A tryptophan in a long, aspartate-rich loop is the most distinctive residue at this site on DinB, a putative damage-inducible protein from Actinomycetes. Aromatic side chains from a helix lie in the same site.

Target sequence, possibly one domain of the protein: MHQETGLVSIPKVTDLPPDPNVGSGERQMLTEFLDYYRAVIRRKVEGVSDEALKQSISPSTMTLGGLLKHLAFVEDYWFSFRLLGQEPSEPWRSAPWDDDPDWDWSSAATDTGAEIMALYDESVDASRKVQLDTSDLDAQVVQPINGQEDMSYRWVLVHMIEEYARHAGHADLLRERIDGQTGD

Starting design, a helical minibinder of 69 residues: SEEERRELIRRIERRIRRLAELDPEAAAEAAREFERIRRGNLRDLYVALFNLRELRLEARRRAEAARAR

The two are predicted to dock like this:
Amino acid sequence: MHQETGLVSIPKVTDLPPDPNVGSGERQMLTEFLDYYRAVIRRKVEGVSDEALKQSISPSTMTLGGLLKHLAFVEDYWFSFRLLGQEPSEPWRSAPWDDDPDWDWSSAATDTGAEIMALYDESVDASRKVQLDTSDLDAQVVQPINGQEDMSYRWVLVHMIEEYARHAGHADLLRERIDGQTGD
Amino acid sequence: SEEERRELIRRIERRIRRLAELDPEAAAEAAREFERIRRGNLRDLYVALFNLRELRLEARRRAEAARAR
Repeated sequence: MHQETGLVSIPKVTDLPPDPNVGSGERQMLTEFLDYYRAVIRRKVEGVSDEALKQSISPSTMTLGGLLKHLAFVEDYWFSFRLLGQEPSEPWRSAPWDDDPDWDWSSAATDTGAEIMALYDESVDASRKVQLDTSDLDAQVVQPINGQEDMSYRWVLVHMIEEYARHAGHADLLRERIDGQTGD
Repeated sequence: SEEERRELIRRIERRIRRLAELDPEAAAEAAREFERIRRGNLRDLYVALFNLRELRLEARRRAEAARAR
């Protein structure tokens, strides 16, 4: 009965969180939707080889590895940089954005899956600390985009859900191409 | 550091020039804002750098929409 030993060698795939609570207040609901998609995206990358993380679906150059690294960037950008007012974290601070505007995506080609996953997890952890310390959905971001000085924490949460939901669709197709996995 | 400041200034000036190719009025406004913060802390320079990225992306989207008409 070797099937039990296969279970030990496979890390537990991140259990999806329960569906967001339909009766929760706005802050809890937005937070639960964001965490749901964080788990969905993370699950799509788990167990994928470094080589498969670099596969794309022509004519798009989007890869599953690049997608996760991009989401690590937008976590830092919206929660740490814009909302909390910190300087950008590495590698984003030093990145050659002028030479490659899509560096967050393209640079994943030289990373291992473990490196990308660690960066993503660190970014999400930092964002969650900011979220725990920010109770007022109407709180204005510390570092708004010019002409958008009224930007709120509520807007950031909704925008992050939008980012994740759109990219979850991309991740579904990329993962299906790699090994046939479908669903959340 | 002072070297990091000089590099940020070069990057910001480059992005203003690239923005001017698509939206000269936005580039002129960004240049005025940059002059106010040039000697400020590095955080303000990084904010300016990323704001210019957003402005350039928006300008490119507008240019693409105009071609589709």

All structures and changes in binding described here came from computation, not measurement. Each trial made one swap in the current lead, the best design up to that point, and was compared with it.

## Trial 1: R18M

Methionine replaced Arg18 in the binder's first helix. The starting design could not be placed reliably on the target, so the arginine had no known partners. The prediction came out about level. The variant's placement was just as uncertain, and the starting design remained the lead.

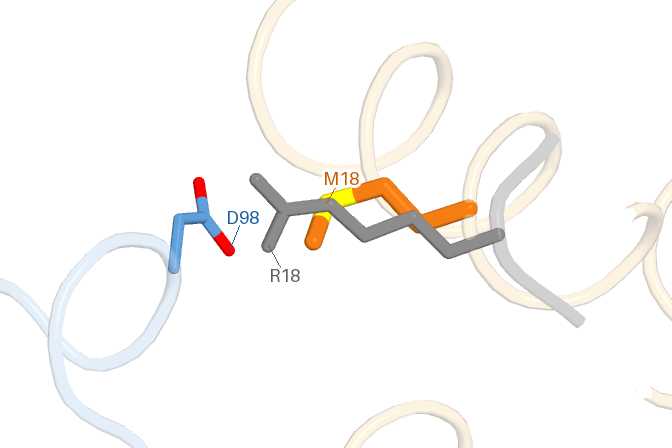
R18M near the target's Asp98, with the old side chain in gray, the new one in orange and target residues in blue. These views use one predicted model apiece and draw its polar contacts as dashes; a bond that most other predictions lack is treated as absent in the text.

## Trial 2: E54L

Glu54, in the binder's third helix and also without assignable contacts, became leucine. This swap came out behind in the prediction and was dropped. It traded a carboxylate for a branched hydrocarbon, but with neither design docked convincingly, no particular interaction could be blamed.

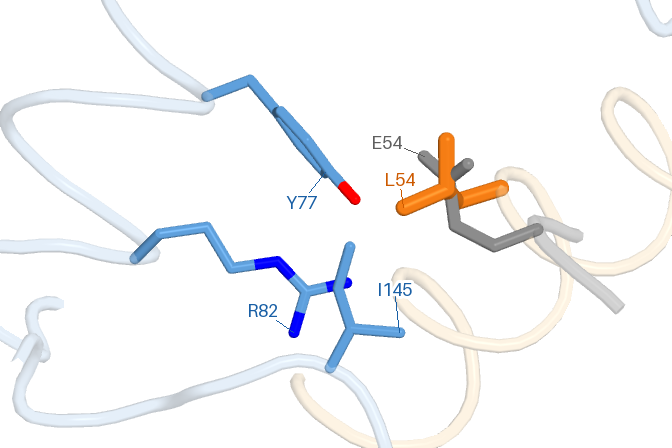
E54L with the target's Tyr77, Arg82 and Ile145.

## Trial 3: R14Y

Tyrosine took the place of Arg14, another first-helix residue whose partners were unknown. Predicted binding was essentially unchanged. Exchanging a positive charge for an aromatic ring left the binding geometry unresolved, and the swap was not kept.

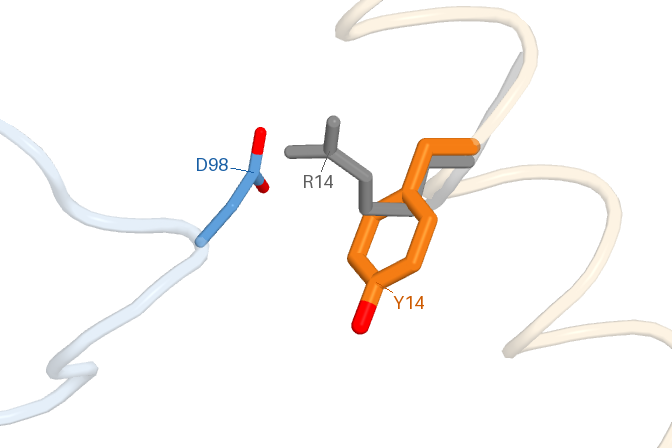
R14Y beside the target's Asp98.

## Trial 4: E54A

The binder's Glu54, still with no defined contacts, was trimmed to alanine. The variant finished roughly even with the lead in the prediction and was set aside. It too lacked a settled position on the target. Since alanine removed the same charge as leucine had, charge loss alone seemed unlikely to explain trial 2.

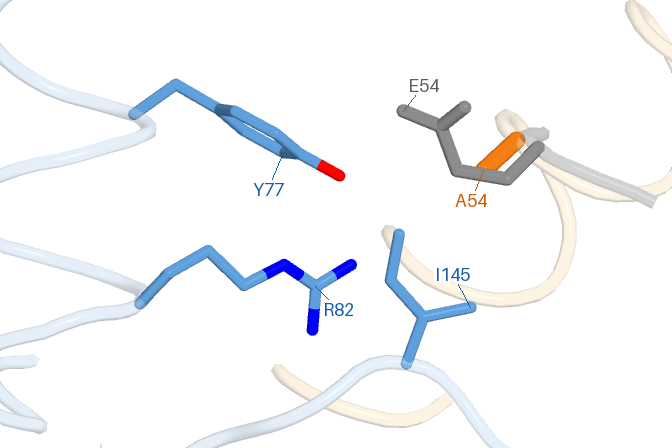
E54A with the target's Tyr77, Arg82 and Ile145.

## Trial 5: Y46F

Tyr46, in the binder's third helix, had no contacts that could be trusted. Changing it to phenylalanine removed only its hydroxyl. The swap came out ahead in the prediction and became the current lead.

The binder now had a credible position, with Phe46 resting against the target's Pro88 and Arg93. A proline ring and the hydrocarbon stretch of an arginine both make good surfaces for an aromatic ring. The hydroxyl may have crowded this spot or been costly to strip of water.

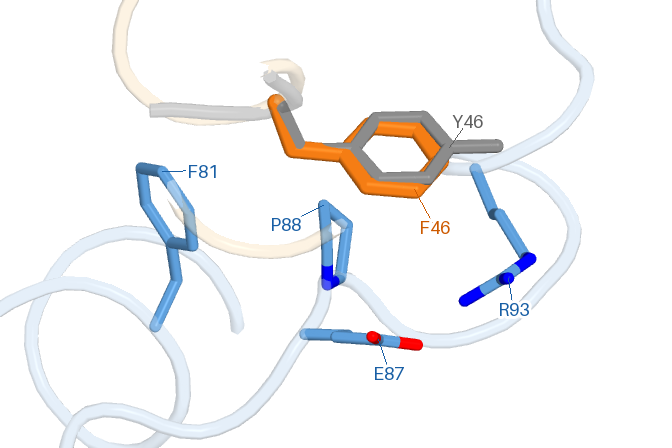
Y46F among the target's Phe81, Glu87, Pro88 and Arg93.

## Trial 6: E7R

This swap reversed the charge of the binder's Glu7, a first-helix residue with no persistent target contact. In the prediction it fell behind the current lead and was discarded. Arg7 found no lasting partner either, while the binder's Phe46 added a contact with the target's Glu87. Neither observation explained the setback.

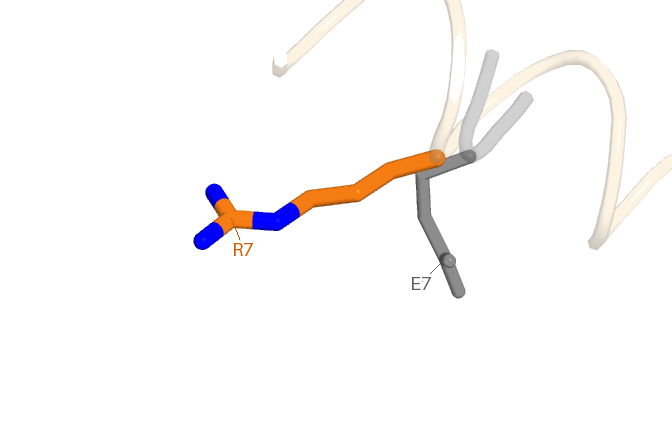
E7R, with no target residue close enough to be drawn.

## Trial 7: R53L

Leucine replaced Arg53 in the binder's third helix. The arginine had lain against the target's Phe73 and Trp97, hydrogen-bonded to the Pro101 backbone and formed a salt bridge with Asp104. Predicted binding stayed about the same, so the lead kept its arginine.

Leu53 touched the target's Trp97 and Pro101 but could make neither polar bond. Elsewhere, the binder's Arg15 paired with the target's Asp98, its Glu33 hydrogen-bonded to Asn146, and its Phe46 reached Glu87 as its Arg43 left that residue. Nonpolar contact and these adjustments probably offset the losses.

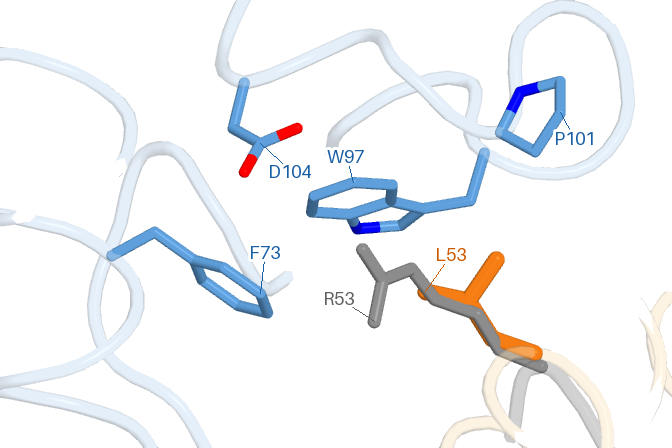
R53L with the target's Phe73, Trp97, Pro101 and Asp104.

## Trial 8: F46R

The binder's Phe46, whose ring met the target's Pro88 and Arg93, was changed to arginine. The prediction put this variant behind, and Phe46 stayed. The binder could no longer be positioned reliably. A flexible, charged chain was probably a poor substitute for a flat ring, especially beside the target's own positive Arg93.

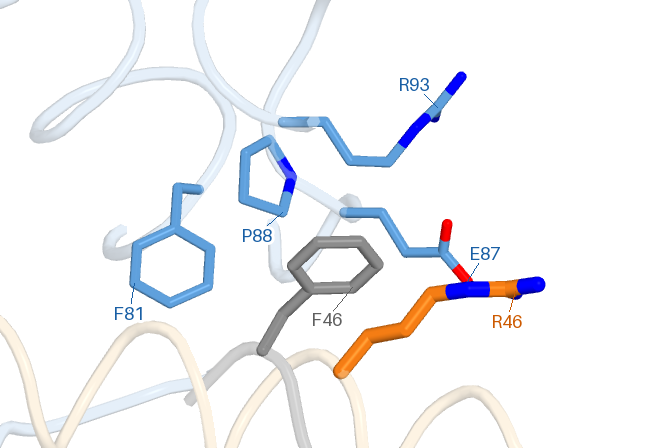
F46R among the target's Phe81, Glu87, Pro88 and Arg93.

## Trial 9: R53P

Proline was put in place of the binder's Arg53, which touched the target's Phe73 and Trp97 and bonded to Pro101 and Asp104. It came out far behind in the prediction and was rejected. No dependable binding geometry remained. Leucine had been tolerated here, so the likely cause was the backbone: proline lacks the amide hydrogen a helix needs and may have bent the third helix.

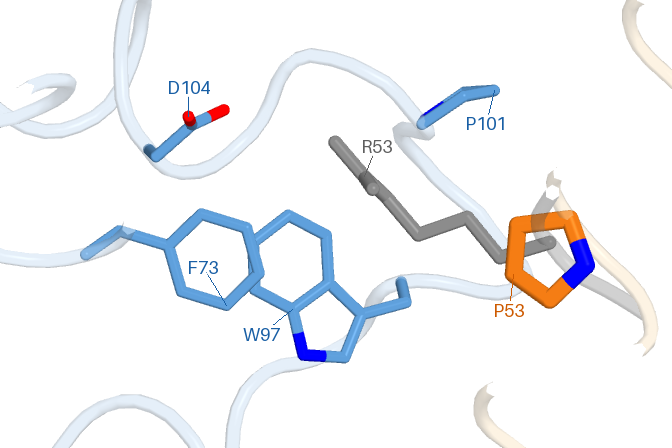
R53P with the target's Phe73, Trp97, Pro101 and Asp104.

## Trial 10: F46W

The binder's Phe46, seated against the target's Pro88 and Arg93, was enlarged to tryptophan. The two designs were about tied in the prediction, and the lead stood.

Trp46 kept both contacts and added the target's Glu87. The binder's Arg11 gained a hydrogen bond to the target's Arg93 backbone, and its Arg15 a salt bridge with Asp98, while its Arg43 lost Glu87 and its Glu54 lost Ile145. The position apparently accepted a larger, mostly nonpolar ring, though with no net benefit.

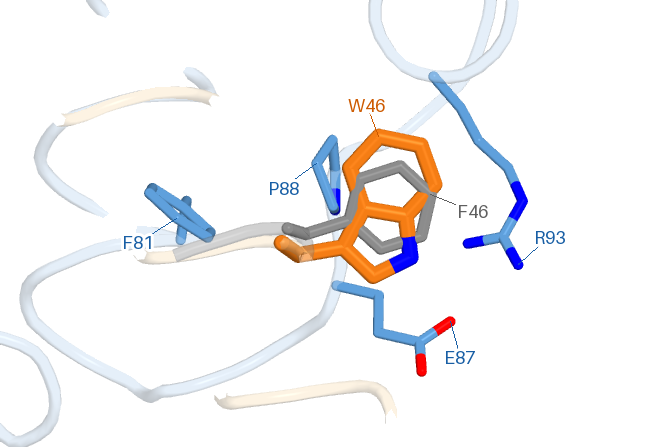
F46W among the target's Phe81, Glu87, Pro88 and Arg93.

## Trial 11: F50Y

A hydroxyl was added to Phe50 in the binder's third helix, a ring surrounded by the target's Phe73, Tyr77, Phe81, Pro88 and Trp97. Tyrosine came out behind in the prediction and was not carried forward.

Tyr50 lost touch with the target's Phe73 and Trp97. The binder's Arg56 also let go of the target's Asp98 backbone and Pro101, and its Arg60 parted from Asp102, although its Arg15 gained Asp98 and its Phe46 gained Glu87. The hydroxyl probably fitted poorly in this aromatic pocket and shifted the helix against the tryptophan's loop.

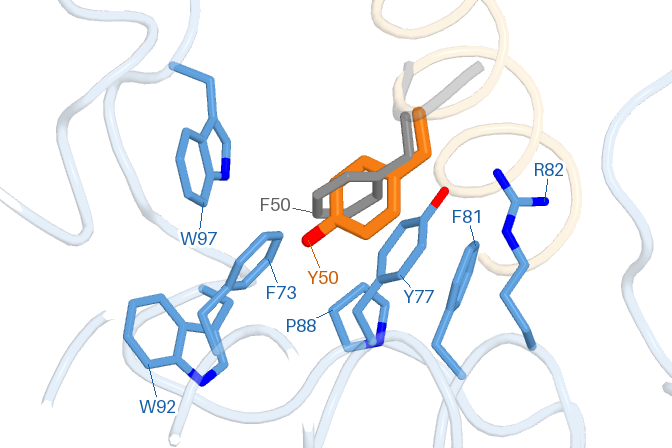
F50Y with the target's Phe73, Tyr77, Phe81, Arg82, Pro88, Trp92 and Trp97.

## Trial 12: F46D

Aspartate replaced the binder's Phe46, the ring lying on the target's Pro88 and Arg93. This left the design far behind in the prediction, and the lead was unchanged. The binder's placement became uncertain again. A short carboxylate offers little surface for proline, and the target's Glu87 may have repelled it. With both charges faring poorly, position 46 appeared to need a nonpolar face.

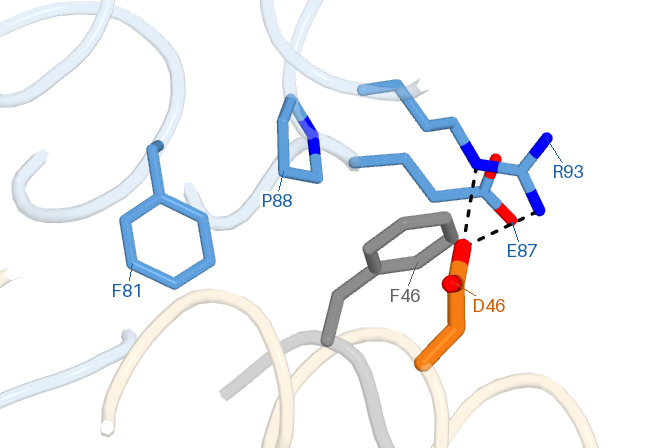
F46D among the target's Phe81, Glu87, Pro88 and Arg93.

## Trial 13: R11Q

Arg11, in the binder's first helix, had hydrogen-bonded to the backbone of the target's Ala95 and formed a salt bridge with Asp98. It was changed to glutamine. The variant came out far ahead in the prediction and took over as the current lead, retaining Phe46.

Gln11 lay against the target's Asp98 and hydrogen-bonded to its backbone. The binder's Phe46 also gained the target's Phe81 and Glu87. The shorter, neutral side chain may have let the binder settle more snugly, which would outweigh an exposed salt bridge weakened by water.

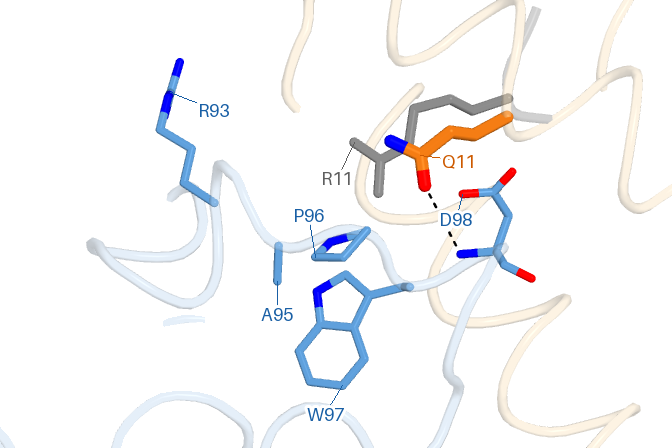
R11Q with the target's Arg93, Ala95, Pro96, Trp97 and Asp98.

## Trial 14: R60Q

The same exchange was made at Arg60, farther along the binder's third helix, which had a salt bridge with the target's Asp102. Here the prediction placed glutamine far behind, and the swap was dropped.

Gln60 held no stable target contact. The binder's Gln11 also lost its hydrogen bond to the target's Asp98, its Phe46 lost Phe81, and its Arg53 lost Phe73. The salt bridge had probably anchored this end of the helix, steadying contacts well beyond its own.

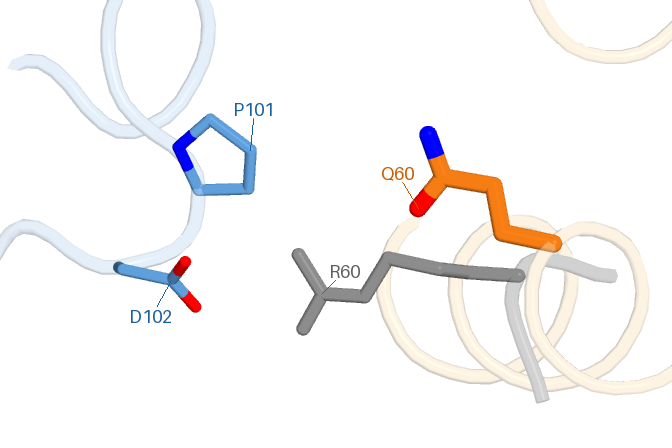
R60Q beside the target's Pro101 and Asp102.

## Trial 15: N51D

Aspartate replaced Asn51 in the binder's third helix, where the amide had hydrogen-bonded to the target's Arg82 and Asn146. The design ended far behind in the prediction, so Asn51 was kept.

Asp51 formed a salt bridge with the target's Arg82 and a hydrogen bond to the Asn146 backbone. The binder's Arg18 bonded to the target's Asp98 backbone and its Leu57 reached Pro101, but its Gln11 lost the Asp98 hydrogen bond and its Phe46 lost Phe81. Removing water from the new charge may have cost more than the salt bridge returned, and aspartate cannot donate hydrogen bonds as the amide could.

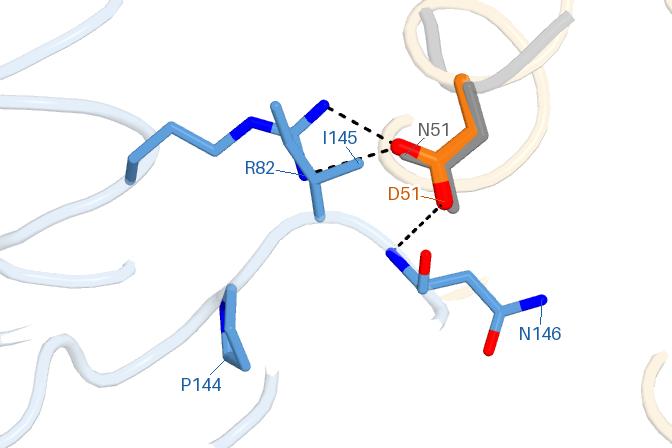
N51D with the target's Arg82, Pro144, Ile145 and Asn146.

## The final design

The best design overall carried Y46F and R11Q. It came out far ahead of the start in the prediction, with a confidently modelled interface.

Final sequence: SEEERRELIRQIERRIRRLAELDPEAAAEAAREFERIRRGNLRDLFVALFNLRELRLEARRRAEAARAR

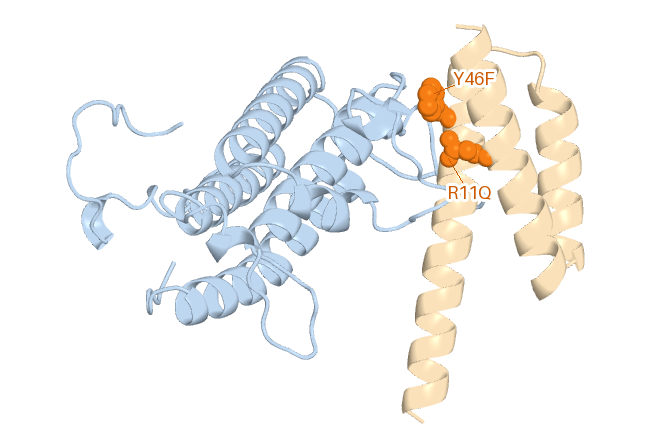
The final complex, with the target in pale blue, the binder in pale orange and the side chains that differ from the start as orange spheres.

## What the target wants

The predictions favored a nonpolar core on the binder's third helix. Phe50 filled the target's aromatic pocket beside Trp97, and Phe46 covered Phe81, Glu87, Pro88 and Arg93, with tryptophan an acceptable alternative at 46. The binder's Val47 and Leu49, never varied, extended this surface.

Around that core, the predictions favored neutral amides at binder position 11, against the target's Asp98, and at 51, by Arg82 and Asn146. They favored arginine at 60, paired with the target's Asp102, while 53 accepted arginine or leucine. In the final model, the binder's Glu4, Arg14, Arg43, Glu54 and Arg56 added polar bonds whose individual value was not established.

The predictions argued against tyrosine at binder positions 46 and 50, either charge at 46, aspartate at 51, proline at 53 and glutamine at 60. Arginine at 7 and leucine at 54 also fared poorly, for unclear reasons. Salt bridges had to be judged site by site, since the favored designs were those that also kept the aromatic core well seated.